Q: The target is a DUF559 domain-containing protein from Hyphomicrobiales: MERFKARARSLRASQTNAEAKLWQALRNRRLARWKFRRQHPIDRYVVDFVTLDGKLTVEVDGATHSTSSELKRDEARTKVLEACGFLVVRVTNTDVYENLEGVLETIETSLRFE

The starting binder is a nanobody: QWQLVESGGGLVQAGGSLRLSCTASGRSLSRFAAGWYRQTAGNEREWVAYIDPDGSTNYADSVKGRFTISRDNAKNTVYLQMNSLKPEDTAVYYCAALIFLPGSSNGRIVILSWGQGTPVTVSS

Modelled complex:
């Protein structure tokens, strides 16, 4: 019982740290002068990160998306955000921890308009 | 952002051919990879093929030699030429705009947009 509670607390802390790590790289127009906001409401959802001028959201997800319910919720959320005009870039905690530079390059590439 | 619209699906006899198209609107696909996936009822989506921005292609083993992915950036369109079709190829086919996460040792893919899907039925 105590091992499960400690593991659950560790996993939640790890997820919070990934969001904080990404925020340090996005805040204060650090990524190509784009203005990012965190925990920002769009329609019925609160997104992890968004640049309103760039019409792009970034979602930092936990490890698993295997259940039918989780996939349906992700699809519904994405459809609503897209209907509001936003592109949704979805990365994992591991992507942020182990490959922050790749995550940032992906976001920047997704922001370029041609 | 993208709206991806697939077309070209339908009913075809085994051994036949179909050409699927995926046309994007809203923004250019030219700097992004594109892929085709397929899904049968009760199963997860299965990767079929992808093409990167410079034209390099890759295919699932089950379709190598029979399917060809290509792109026409001037038309903002990605194609899947499906030859020698088998009943096992019956599925809903989805187009996706995607990007390979740079620096990923495992070829990590970020899907940026999905199409609505086009059904393909291969009768025996």
């Amino acid at each position: 019982m105590e091992r499960f509670k400690a593991r659950a607390r560790s996993l939640r802390a790890s997820q919070t740290n990934a969001e904080a790590k990404l925020w340090q790289a996005l805040r204060n127009r650090r990524l190509a002068r784009w203005k990012f906001r965190r925990q920002h409401p769009i329609d019925r959802y609160v997104v992890d990160f968004v640049t309103l001028d760039g019409k792009l959201t970034v979602e930092v997800d936990g490890a698993t998306h295997s259940t039918s319910s989780e996939l349906k919720r992700d699809e519904a959320r994405t459809k609503v955000l897209e209907a509001c005009g936003f592109l949704v870039v979805r990365v994992t905690n591991t992507d942020v921890y182990e490959n922050l530079e790749g995550v940032l390059e992906t976001i920047e590439t997704s922001l370029r308009f041609e | 952002q993208w709206q991806l619209v697939e077309s070209g699906g339908g009913l075809v006899q085994a051994g036949g051919s179909l050409r699927l198209s995926c046309t994007a609107s809203g923004r250019s696909l030219s700097r992004f990879a594109a892929g085709w996936y397929r899904q049968t009822a009760g199963n997860e989506r299965e990767w079929v093929a992808y093409i990167d921005p410079d034209g390099s292609t890759n295919y699932a083993d089950s379709v190598k030699g029979r399917f060809t992915i290509s792109r026409d950036n001037a038309k903002n369109t990605v194609y899947l030429q499906m030859n020698s079709l088998k009943p096992e190829d019956t599925a809903v086919y989805y187009c996706a705009a995607l990007i390979f996460l740079p620096g990923s040792s495992n070829g990590r893919i970020v899907i940026l947009s999905w199409g609505q899907g086009t059904p393909v039925t291969v009768s025996s």

How does it sit, numbering each chain sequentially?

A: All structures and binding effects here are computed, not measured. In the binder's CDR3, Ile99, Leu101 and Pro102 lie against a helical patch, and Arg108 forms a salt bridge with target Asp95. CDR1 meets the target's C-terminal end, while framework Gln1 and Trp2 touch target Leu87.

Q: CDR3's Leu112 grazes target Glu82, Leu87, Val88, Val89 and Ser110. Is L112Q an upgrade or a downgrade for binding?

A: A predicted upgrade, so this candidate becomes the template for further changes. Gln112 brushes target Thr78 and Glu82, and the pose shifts. Binder Trp2 gains a backbone hydrogen bond with target Glu82, binder Arg27 trades the backbone of target Ser110 and Arg112 for that of Lys55, and binder Phe32 leaves target Thr109. The benefit may come from this resettling.

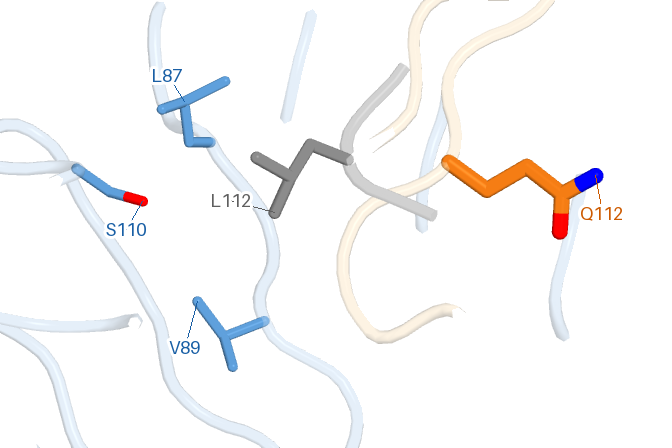
L112Q near target Leu87, Val89 and Ser110, with the old side chain gray, the new one orange and target residues blue. Only one of the repeated predictions is pictured each time, with dashes for its possible hydrogen bonds; only those that persist from model to model count as bonds in the text.

Q: CDR3's Val110 touches target Val91 and Thr106 and shares a backbone hydrogen bond with target Arg90. Does V110T lose affinity?

A: Yes, predicted affinity falls steeply, and no reliable pose emerges. Threonine is similar in shape, but its hydroxyl probably suits this nonpolar contact poorly.

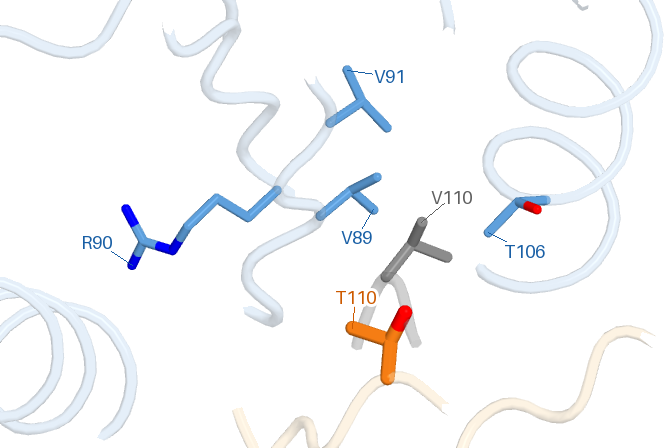
V110T overlaid on the template's pose, with target Val89, Arg90, Val91 and Thr106.

Q: CDR3's Ile111 rests on target Val89. Could I111F weaken the interaction?

A: Yes, it is predicted to weaken it greatly. Phe111 meets target Leu87 instead, binder Trp2 loses target Glu82, and binder Arg27 swaps the backbone of target Gly85 for that of Gly54. The bulkier ring may push neighboring contacts out of place.

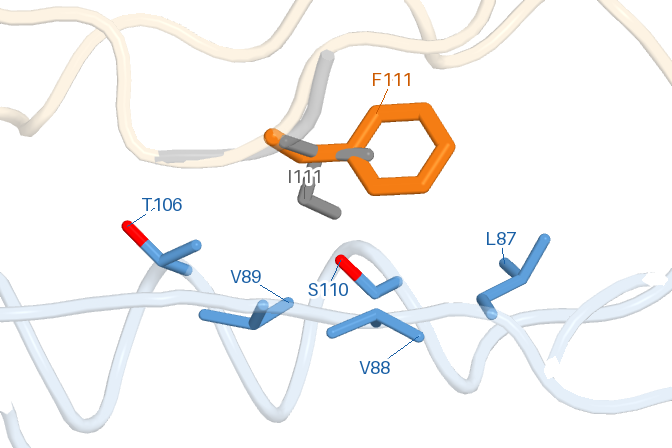
I111F beside target Leu87, Val88 and Val89.

Q: CDR1's Phe32 leans on target Leu87. How does F32I rate for binding?

A: Very harmful, by prediction. The candidate cannot be placed with confidence; perhaps a shorter, branched side chain cannot cover that leucine as the flat ring does.

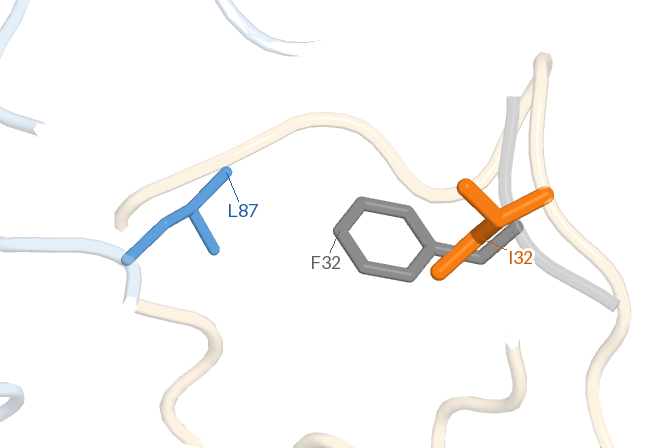
F32I overlaid on the template's pose, with target Leu87.

Q: CDR3's Ser113 hydrogen-bonds to target Glu82. Is S113T an upgrade or a downgrade?

A: A large predicted downgrade. Thr113 only skims the glutamate, binder Arg31 loses its bond to target Thr109, and binder Val110 leaves target Thr106. The added methyl may keep the hydroxyl from lining up.

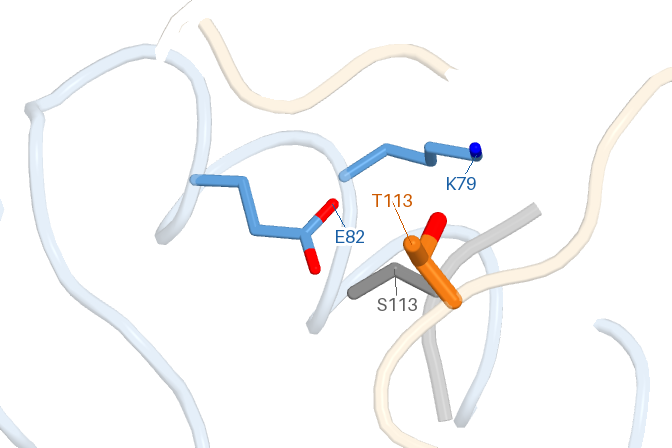
S113T with target Lys79 and Glu82.

Q: CDR3's Pro102 has a backbone hydrogen bond to target Asn99 and lies against target Gly102 and Glu105. Does P102M lose affinity?

A: Yes, a great deal in the prediction, which finds no convincing pose. Methionine may give up proline's rigidity with nothing to compensate.

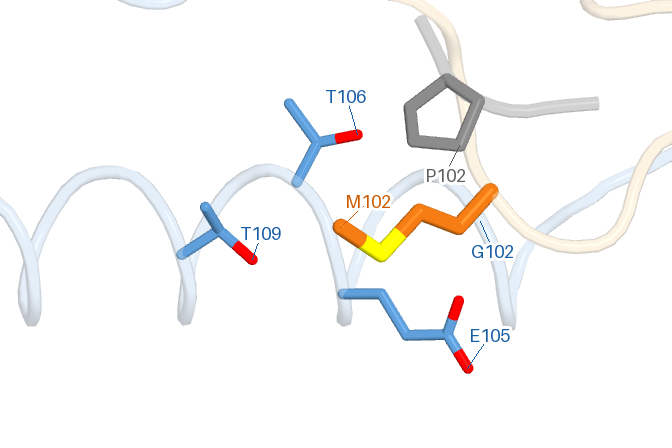
P102M with target Gly102, Glu105, Thr106 and Thr109.

Q: Could P102K, replacing the same proline beside target Asn99, Gly102 and Glu105, weaken the interaction?

A: Unlikely; it is predicted to strengthen it, and it joins L112Q in the template. Lys102 keeps those contacts and adds packing and a backbone hydrogen bond with target Thr106. Binder Val110 leaves that threonine and settles against target Val89 and Arg90, while binder Leu101 leaves target Gly102. Binder Arg31 also escapes the like charge of target Arg112. Since methionine is long and flexible too, lysine's advantage may be its positive charge near target Glu105, although no salt bridge appears.

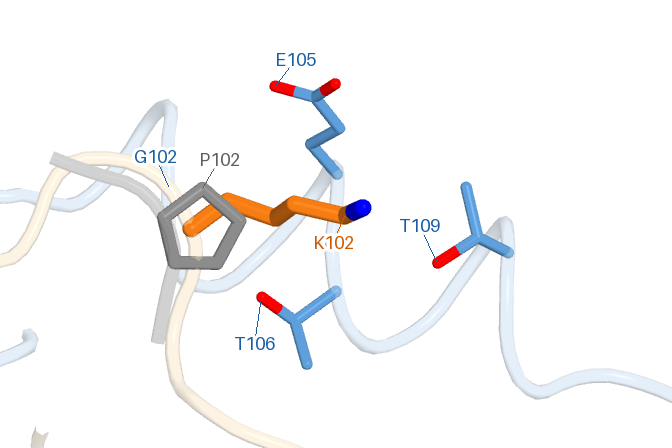
P102K with target Gly102, Glu105, Thr106 and Thr109.

Q: CDR1's Arg31 hydrogen-bonds to the backbone of target Thr109. How does R31Y rate?

A: Most likely neutral for predicted binding, so the template keeps arginine. Tyr31 rests against target Phe113, and that aromatic contact may offset the lost bond.

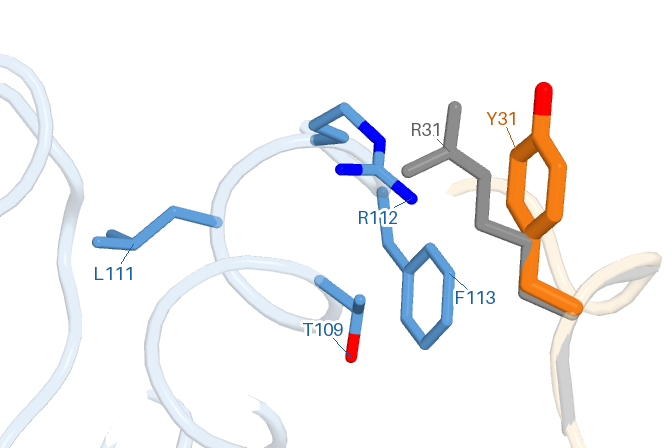
R31Y with target Thr109, Leu111, Arg112 and Phe113.

Q: CDR1's Arg27 bonds to the backbone of target Lys55 and Gly85 and touches target Leu87. Is R27S an upgrade or a downgrade?

A: A predicted downgrade. Ser27 hydrogen-bonds to target Glu114 instead, binder Arg31 gains a bond to target Ser110, and binder Lys102 loses contact with target Gly102. Serine is probably too short to span arginine's partners.

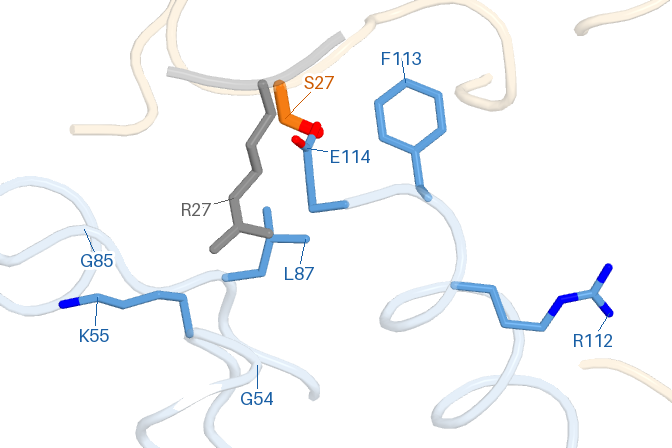
R27S with target Lys55, Gly85, Leu87 and Glu114.

Q: Binder Val110 now lies against target Val89, Arg90 and Val91, keeping its backbone bond. Does V110T lose affinity on this template?

A: Yes, the computed loss is again large, with no dependable pose. The same result on both templates suggests that this target strand needs a nonpolar partner.

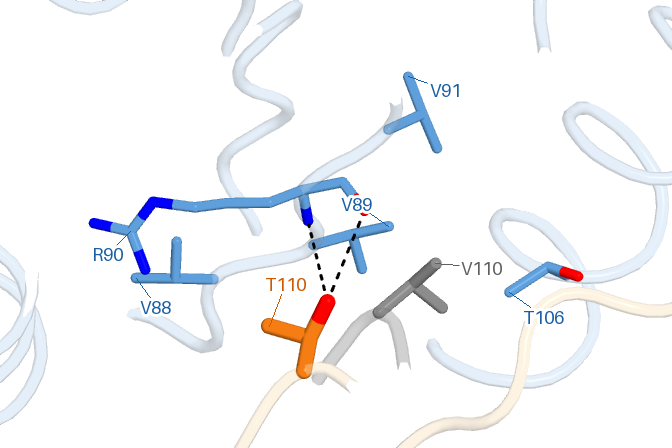
V110T with target Val89, Arg90 and Val91.

Q: Could S113H, replacing the binder serine bonded to target Glu82, weaken the interaction?

A: Yes, severe weakening is predicted. His113 still bonds to the glutamate and also presses against it, but binder Trp2 loses its hold there. Binder Arg27 loses its bond to target Lys55, and binder Arg31 nears the positive target Arg112. The ring seems to preserve its own bond at its neighbors' expense.

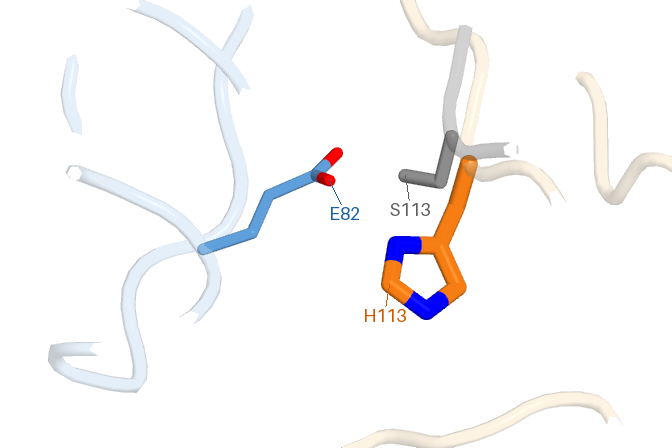
S113H with target Glu82.

Q: CDR3's Leu101 sits against target Asp95 and Val103. How does L101H rate?

A: Very harmful to modelled binding, leaving no trustworthy pose. A polar ring is probably a poor substitute for leucine against the target's valine.

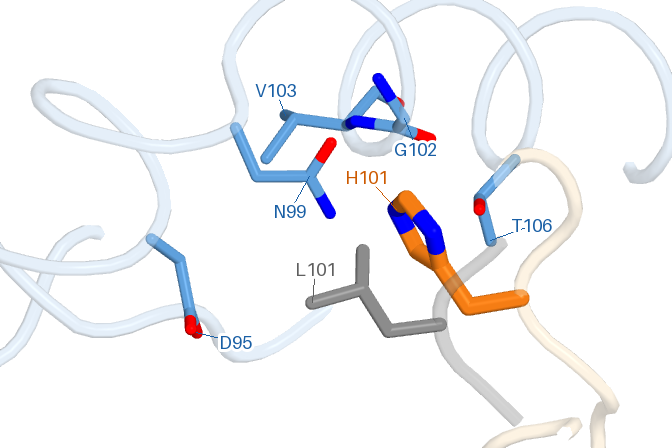
L101H overlaid on the template's pose, with target Asp95, Asn99 and Val103.

Q: Is S113R, at the binder serine that pairs with target Glu82, an upgrade or a downgrade?

A: A steep predicted downgrade, with no clear placement. Arginine offers an opposite charge, but taken with threonine and histidine, it suggests that this position has little room for anything larger than serine.

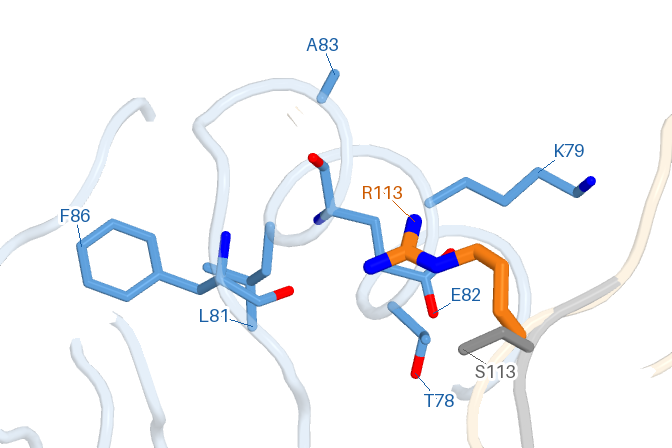
S113R overlaid on the template's pose, with target Thr78, Lys79 and Glu82.

Q: CDR3's Gly103 makes only glancing contact with target Asn99. Does G103Q lose affinity?

A: Yes, expected affinity drops sharply, and the pose is uncertain. So faint a contact does not explain this; the loop may need a backbone shape that glycine adopts easily.

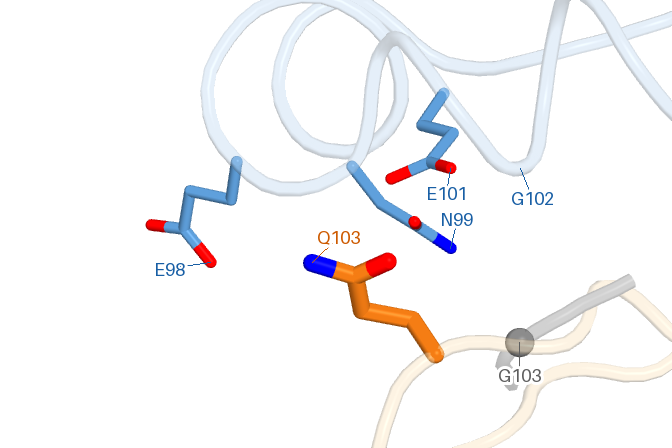
G103Q with target Glu98, Asn99, Glu101 and Gly102.

Q: CDR3's Arg108 lies against target Asp95 in a salt bridge. Could R108F weaken the interaction?

A: Yes, it is predicted to weaken it greatly, and no firm pose is found. Phenylalanine has bulk but no charge, so losing the salt bridge is a plausible cause.

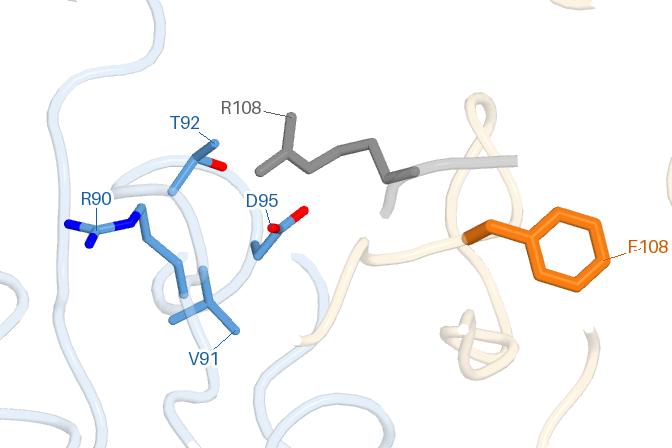
R108F with target Arg90, Val91, Thr92 and Asp95.

Q: Binder Phe32 still touches target Leu87. How does F32I rate with P102K in place?

A: Again very harmful in the prediction, with no credible pose. The ring's shape appears to matter on both templates.

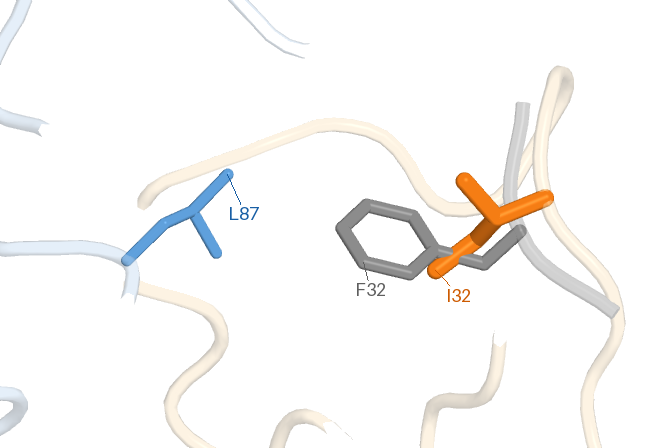
F32I overlaid on the template's pose, beside target Leu87.

Q: Which candidate is best overall?

A: The one carrying L112Q and P102K, which has a confidently modelled interface and is predicted to bind better than the start: QWQLVESGGGLVQAGGSLRLSCTASGRSLSRFAAGWYRQTAGNEREWVAYIDPDGSTNYADSVKGRFTISRDNAKNTVYLQMNSLKPEDTAVYYCAALIFLKGSSNGRIVIQSWGQGTPVTVSS

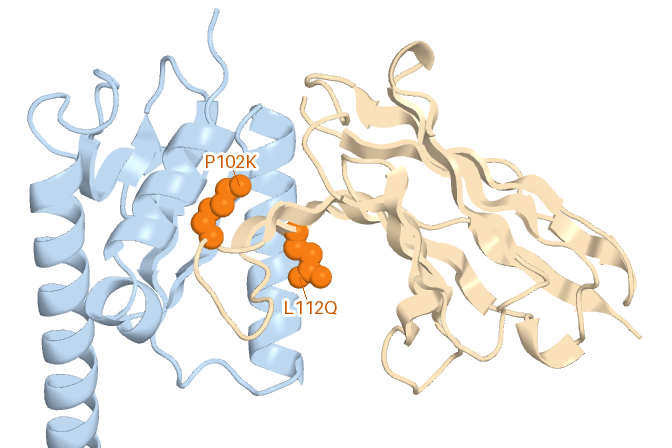
The final complex, with the target pale blue, the binder pale orange and the L112Q and P102K side chains as orange spheres.

Q: What does this target want from a binder?

A: The predictions favor nonpolar cover for the target strand from Leu87 to Val91, supplied by the binder's aromatic Phe32 and branched Val110 and Ile111. Along the target's helical stretch from Asp95 to Thr106, they favor the binder's nonpolar Leu101 and positive Lys102 and Arg108, with Gly103 in the loop.

Near target Glu82, they favor the binder's small, hydrogen-bonding Ser113, and glutamine over leucine at binder position 112. The binder's long Arg27 reaches target backbone, while its position 31 accepts arginine or tyrosine. Framework contacts also appear, though no change tests them directly: Trp2 meets target Glu82 and Leu87, and binder Arg45 and Trp114 meet target Glu75.

In the binder, the predictions argue against polar replacements at 101 and 110, added bulk at 103, 111 and 113, methionine at 102, and giving up the ring at 32 or the arginines at 27 and 108.